The target is a Lon N-terminal domain-containing protein from Bacteroidota: MPKFIPIFPLKLAVFPLQTLNLHVFEPRYRQLMNECFETGKTFAIPPVLGDRLNGYATEMRLTEISKTYESGEMDVRTKGFKVLKVLEVIQEVPDKLYSAAIVEEESFMPLDAIELNPQLYELIMKLHKFLGTDFDPYKKFENPLSYDLITYCALSLTDQCHLLEILSERQRQLTLIQHLIKIIPTIEDSMQLREKIKMNGHFRNEIPPDKFNFNR

The starting design is a 65-residue minibinder: MRLTEESQLEVELQELMAALVELAEEFIELVQASGDDDPIEIEEIDKMLDELEEMFDEVKKLLKR

In silico complex, binder last:
């Protein structure tokens, strides 16, 4: 059943269970936050990719107005709780400063994984070893699943938007695995090349100036 | 609007890590496409190496917070 929901487009992705804390100064979004506070209604954040809105968005709940300034600006806490498919954008809503969308809730999907895949764990540990940190999912989270770990996987906004479409916990973890398998060799190879160049500064001096051929 | 508190740090970390991967890819491509003999490419490689090292250091800093 399609529904009408206000939108707050942002150049970021928020996932279910994640908190997003904002300082709000634009009149349209101050109106929206005040309405959410007064009525308990929700809003959606569709990520902005370049000059278009992503086809999937996260439904957000205002959890707190933590500060209201004399200017009317406000600090708010919000939390995501479900994914919506954007069917139509409504740029101008009568008597409102904000835009809206017609959306459809994604079909119910039972939680089909209750623990972190061991391969995903090992890949995250390997990535962070190359980053020079001691990040361990089990030290930061009691029972980490995909939504807890997205921040730590070096995903572009485009990759995050792709993950937003995936309703299966199992499939989200497999997608993260595929991503990490792809990028970890890149990070590792870059480190090896850095070491080779630093130890062999002579390499840079052996390339003469008149050949430049990486732009085909 | 602007992000506040942990949300700002989280988004900064995600953006920086994704940018780090992109720069690492560009670095590898530049080095692999280089002839052994082009000093313009050497200067570009050296600059990109400095950028990559700075980005690694910044990611480490954000993750320790």

The site spans a target strand around Asn21 and His23, loops around Leu10, Thr133 and Tyr152, and helices bearing Leu131 and Ile183 through Lys198. The binder meets it with an N-terminal loop and two helices. All structures and binding outcomes here are computed, not measured. Each step makes replacements in the incumbent, the best binder so far.

Is a variant with serine in place of Ile28 and phenylalanine in place of Pro39 a stronger binder? No, it is predicted to be much weaker. Ile28, on the first helix, lies against target Thr186, Asp189, Ser190 and Leu193, which little serine hardly reaches. Phe39 finds target Lys211, apparently without making up for the lost packing.

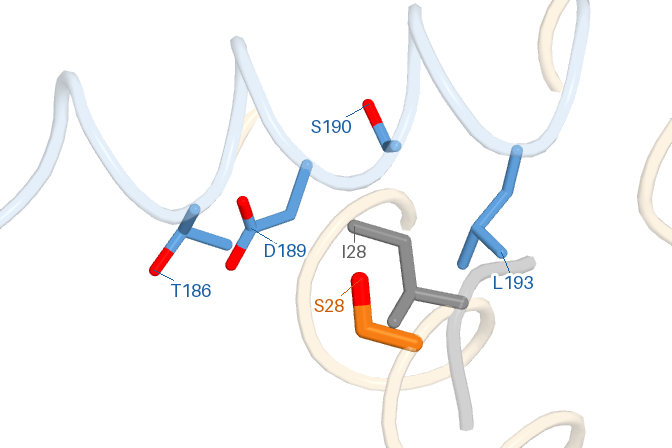
Serine in place of Ile28 near Thr186, Ser190 and Leu193, with the old side chain gray, the new orange and target residues blue. In every panel, a dashed line is a polar contact in that particular model; the text goes by what most predictions agree on, which may be fewer bonds.

True or false: asparagine in place of Ala24 and glutamine in place of Asp38 would favor binding. False; predicted binding falls. Asn24 hydrogen-bonds to target Ser190, but binder Ile28 and Phe56 lose packing, perhaps through crowding. Position 38 stays clear of the target.

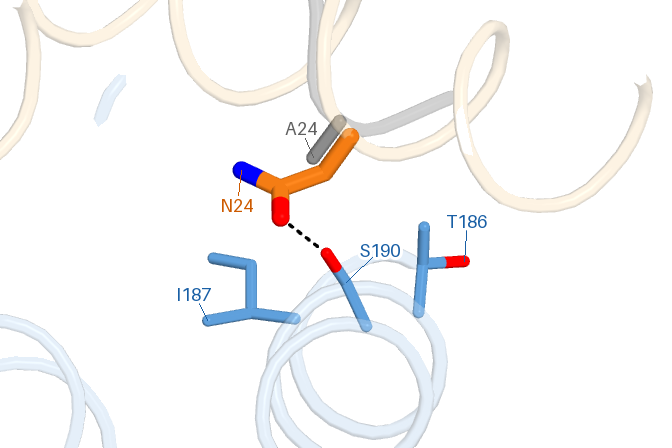
Asparagine in place of Ala24, near target Ile187 and Ser190.

Tyrosine in place of Met1 and leucine in place of Phe56: keep or toss? Keep; predicted binding improves, making this the incumbent. Tyr1 retains hydrophobic contact with target Phe8, Leu10 and Leu22, and its backbone now hydrogen-bonds to Glu26. On the second helix, Leu56 still meets target Leu131 and Arg194 but trades Ile187 for Met191. Either replacement could be responsible.

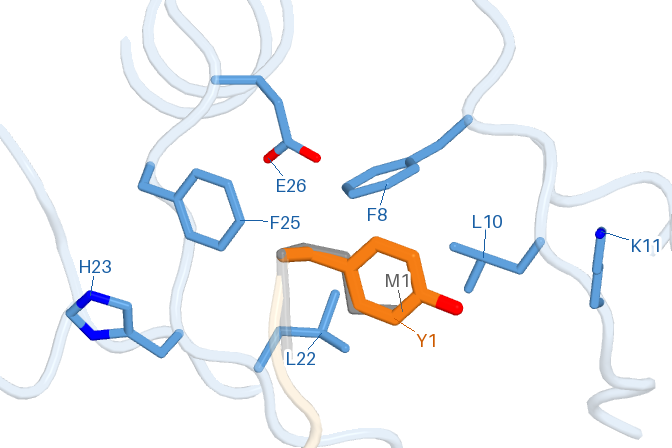
Tyrosine in place of Met1, near target Phe8, Leu10 and Glu26.

Do asparagine in place of Ser7, arginine in place of Glu25, threonine in place of Phe27 and valine in place of Ile28 strengthen binding? No, the prediction is weaker. Phe27 covers target Ser190, Leu193, Arg194 and Ile197, whereas threonine reaches only Leu193. Positions 25 and 28 also retreat from target Thr186. These losses probably outweigh Asn7's added hydrogen bond to target Thr19.

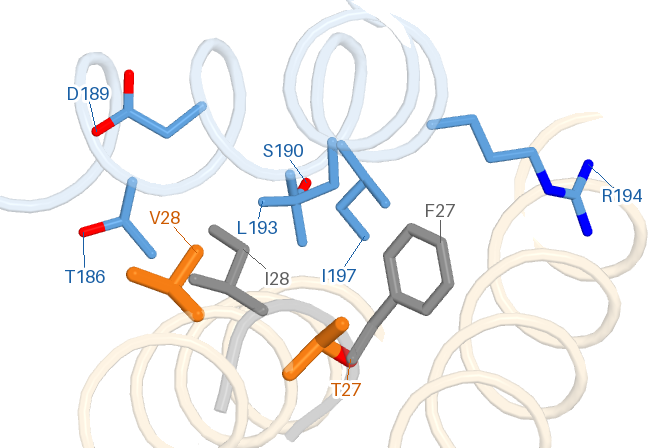
Threonine in place of Phe27 and valine in place of Ile28, near target Ser190, Leu193 and Ile197.

True or false: phenylalanine in place of Tyr1, threonine in place of Ser7, aspartate in place of Gln14 and glutamine in place of Met17 would help. False; modelled binding drops sharply. Phe1 preserves tyrosine's contacts, suggesting trouble elsewhere. Thr7 and its neighbor Thr4 lose hydrogen bonds to the target's Asn21 backbone, and polar Gln17 gives up methionine's packing against target His128 and Tyr152.

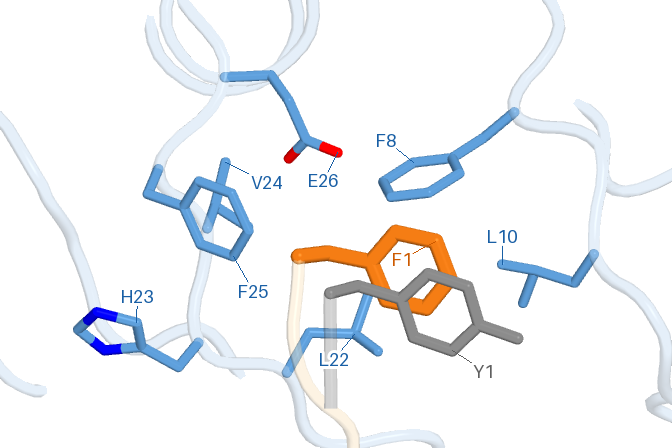
Phenylalanine in place of Tyr1, near target Phe8, Leu10 and Leu22.

Alanine in place of Glu5 and tyrosine in place of Gln14: keep or toss? Toss; predicted binding is far worse. Alanine cannot make glutamate's hydrogen bond to target Asn21 or its salt bridge to Arg77. Tyr14 adds target Gln160 to its Thr151 contact, though its bulk may fit poorly.

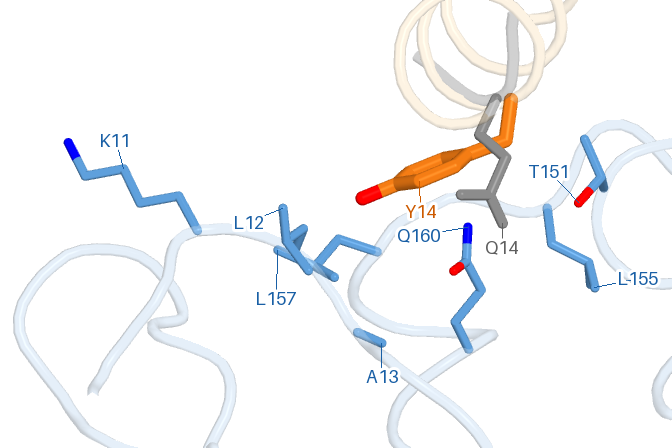
Tyrosine in place of Gln14, near target Thr151 and Gln160.

Is binding stronger with phenylalanine in place of Leu13, histidine in place of Ala18, phenylalanine in place of Leu20 and serine in place of Glu25? No, it is computed to be weaker. Phe13 reaches target His128 and Thr133, and His18 settles against Leu155 and Ser156. However, Ser25 nearly leaves target Thr186, and binder Leu52 and Leu56 lose packing. The added rings may displace the second helix.

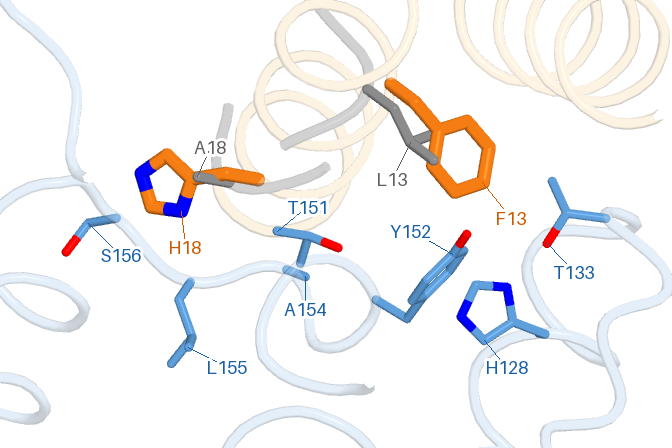
Phenylalanine in place of Leu13 and histidine in place of Ala18, near target Tyr152 and Ser156.

True or false: lysine in place of Arg2 and valine in place of Gln32 would favor binding. False; predicted binding barely changes, so the incumbent stays. Position 2 bonds to target His23 backbone to backbone, which lysine does too. Losing Gln32's contact with target Phe214 seems to cost little.

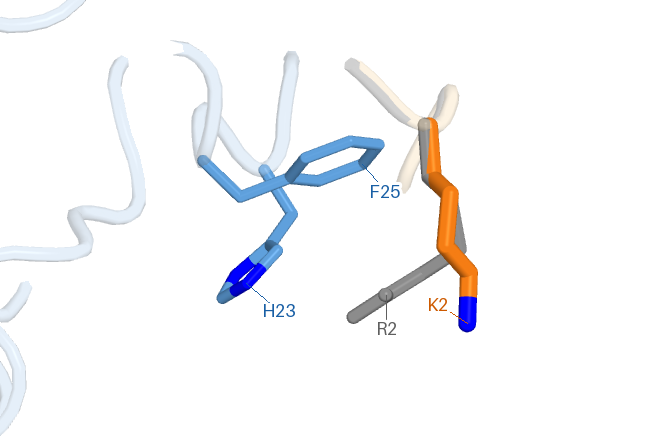
Lysine in place of Arg2, near target His23 and Phe25.

Lysine in place of Tyr1, isoleucine in place of Glu6, alanine in place of Val21 and serine in place of Glu53: keep or toss? Toss; expected binding is far worse, and the variant has no reliable modelled position. Its contacts are unknown, but it puts charge where Tyr1 meets a hydrophobic patch, shortens the side chain touching target Ile183, and removes the acid paired with target Arg194 and Lys198.

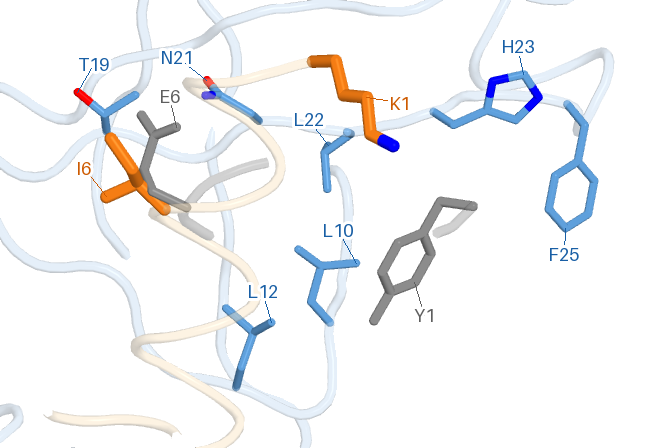
Lysine in place of Tyr1 and isoleucine in place of Glu6, overlaid on the earlier pose near target Leu10 and Asn21.

Do serine in place of Thr4, asparagine in place of Ser7, aspartate in place of Glu53 and methionine in place of Leu63 make a stronger binder? Yes, it is predicted stronger and becomes the incumbent. Ser4 preserves backbone pairing with target Asn21, while Asn7 bonds to the backbones of both Thr19 and Asn21. Asp53 keeps both salt bridges. Long, flexible Met63 adds target His128 and Phe135 to leucine's contacts with Thr133 and Tyr152. The credit cannot be divided among them.

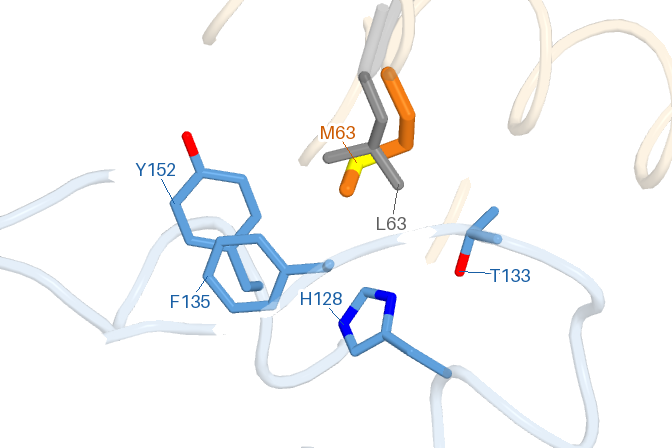
Methionine in place of Leu63, near target His128, Thr133, Phe135 and Tyr152.

True or false: proline in place of Val11 and arginine in place of Asp38 would help. False; predicted binding falls steeply. Position 11 shifts from target Leu12 to Leu20, and binder Asn7 loses its hold on the strand. Proline lacks the amide hydrogen a helix needs and plausibly distorts this stretch. Arg38 only grazes the target.

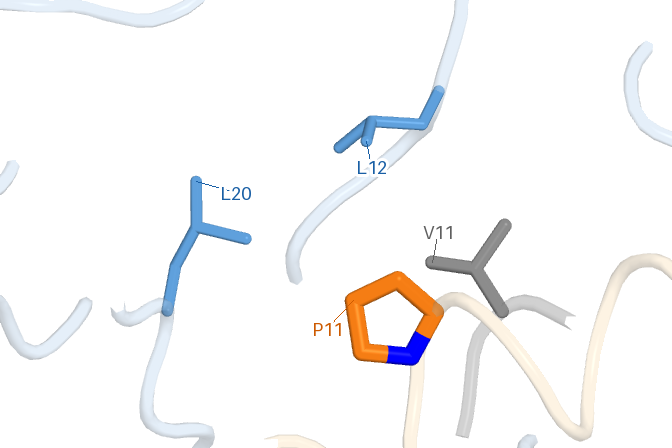
Proline in place of Val11, near target Leu12 and Leu20.

Arginine in place of Ala24, isoleucine in place of Leu52, tryptophan in place of Leu56 and leucine in place of Val59: keep or toss? Toss; modelled binding worsens. Arg24 and Trp56 gain hydrogen bonds to target Ser190 and Leu131 respectively, but positions 52 and 56 both lose target Met191 and Arg194. That packing may matter more than the new bonds.

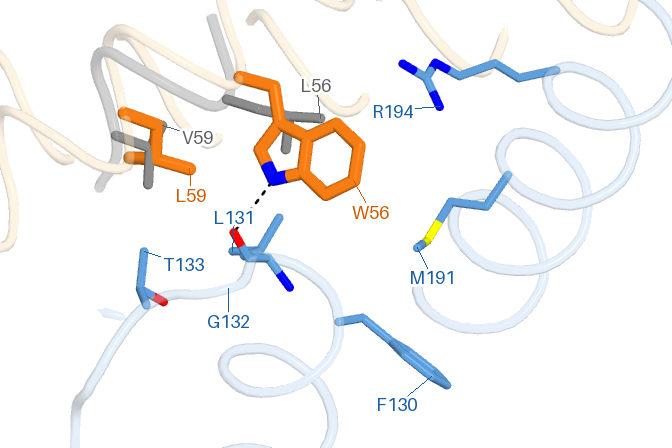
Tryptophan in place of Leu56 and leucine in place of Val59, near target Leu131, Met191 and Arg194.

Is binding stronger with leucine in place of Glu41 and tyrosine in place of Leu52? No, it is predicted to be about equal, and neither is adopted. Tyr52 retains target Met191 and Arg194 and adds a hydrogen bond to Ser190, without evident benefit. Position 41 makes no lasting contact either way.

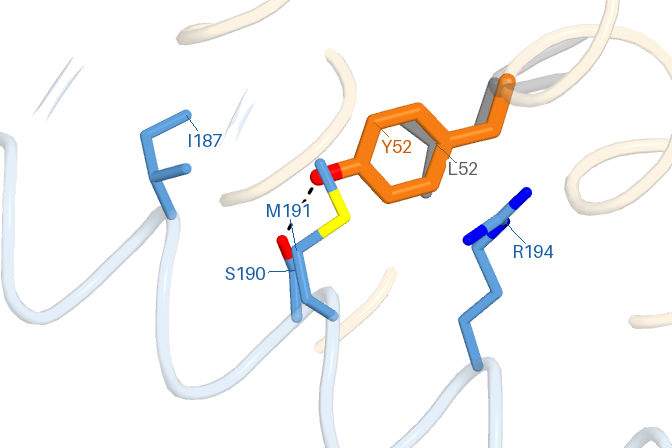
Tyrosine in place of Leu52, near target Ser190, Met191 and Arg194.

True or false: phenylalanine in place of Leu3, tyrosine in place of Phe27, aspartate in place of Glu41 and glycine in place of Asp53 would favor binding. False; the prediction is much weaker. Phe3 touches more target leucines, but Tyr27 loses target Arg194 and Ile197. Gly53 forfeits both salt bridges and may also loosen its helix.

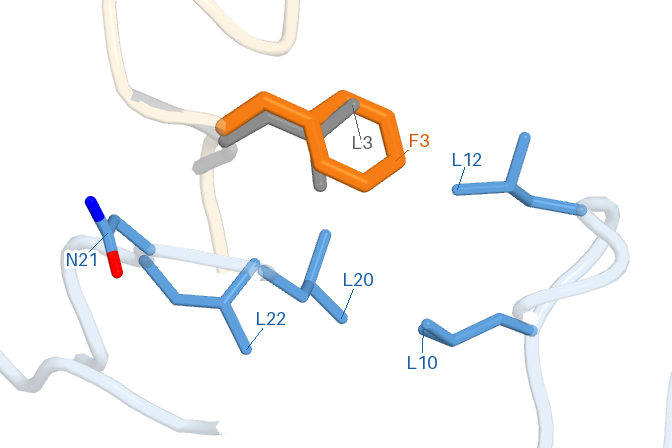
Phenylalanine in place of Leu3, near target Leu12, Leu20 and Leu22.

Valine in place of Ile28 and methionine in place of Ile42: keep or toss? Either; computed binding holds about level, and the incumbent stands. Valine trades target Thr186 for Leu193 while retaining Asp189 and Ser190, so a smaller branched hydrophobe seems adequate. Position 42 only brushes target Arg204 in both forms.

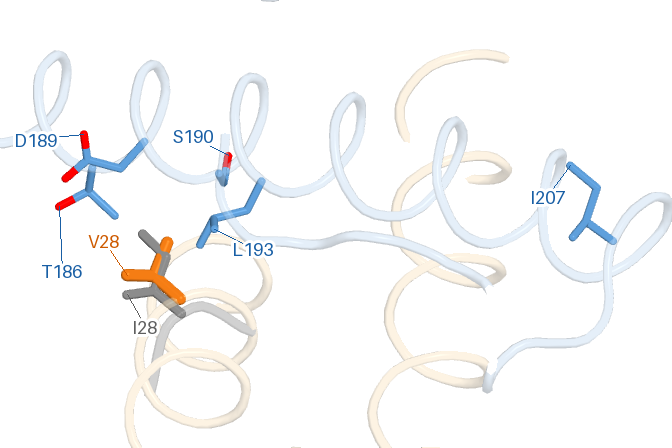
Valine in place of Ile28, near target Asp189, Ser190 and Leu193.

Do aspartate in place of Asn7, leucine in place of Phe27, isoleucine in place of Leu52 and isoleucine in place of Asp53 strengthen binding? No, they are predicted to weaken it. Asp7 loses the bond to target Thr19, Leu27 reaches only target Leu193, and both isoleucines scarcely touch the target. Binder Asp46 and Asp50 take over pairing with target Arg194, apparently without compensating.

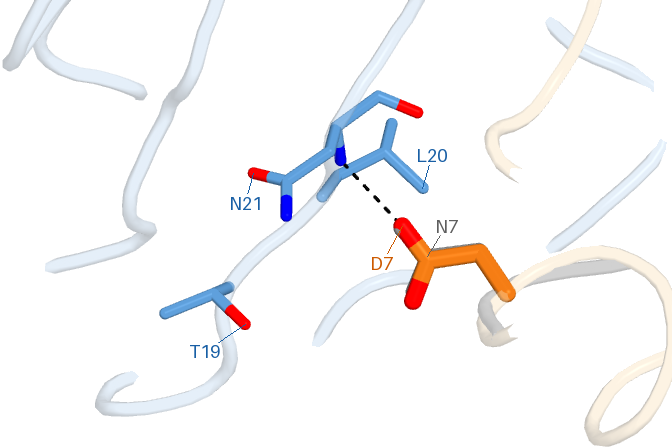
Aspartate in place of Asn7, near target Thr19, Leu20 and Asn21.

True or false: serine in place of Ala24 and methionine in place of Ile42 would help. False; expected binding is essentially unchanged, so neither is kept. Ser24 hydrogen-bonds to target Ser190, and Met42 again remains peripheral. Asparagine and arginine made that bond in variants predicted weaker, suggesting that smallness matters more at position 24.

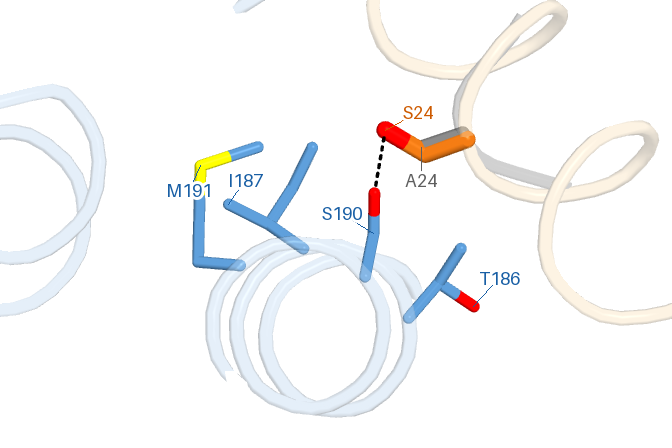
Serine in place of Ala24, near target Ile187 and Ser190.

Valine in place of Leu3, alanine in place of Ser4, methionine in place of Gln32 and threonine in place of Val59: keep or toss? Toss; predicted binding declines. Val3 exchanges target Leu12 for Leu22, Ala4 keeps the pairing with target Asn21, and positions 32 and 59 contribute little before or after. These modest changes leave the decline unexplained.

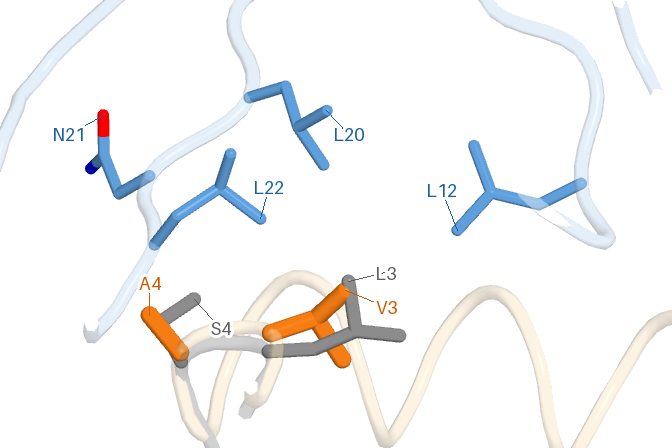
Valine in place of Leu3 and alanine in place of Ser4, near target Leu12, Asn21 and Leu22.

The best design, predicted to bind more strongly than the start, carries Tyr1, Ser4, Asn7, Asp53, Leu56 and Met63: YRLSEENQLEVELQELMAALVELAEEFIELVQASGDDDPIEIEEIDKMLDELDEMLDEVKKLMKR

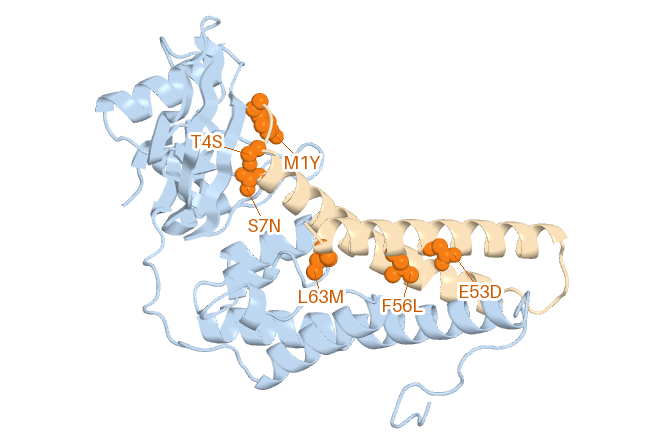
The final complex, with the target pale blue, the binder pale orange and side chains that differ from the start as orange spheres.

The predictions favor a binder whose N-terminus pairs with the target's strand, using backbone bonds from positions 2 and 4, asparagine at 7, and an aromatic residue at 1 against target Phe8 and Leu10. They favor methionines at 17 and 63 near target His128 and Tyr152. Along the target's long helix, they favor a small residue at 24, phenylalanine at 27, isoleucine or valine at 28, leucine or tyrosine at 52, leucine at 56, and an acid at 53 facing target Arg194 and Lys198. Because replacements came in groups, these preferences are inferences. The predictions discourage proline at 11, bulk at 24, loss of the acid at 53, and giving up hydrophobic packing for an extra hydrogen bond.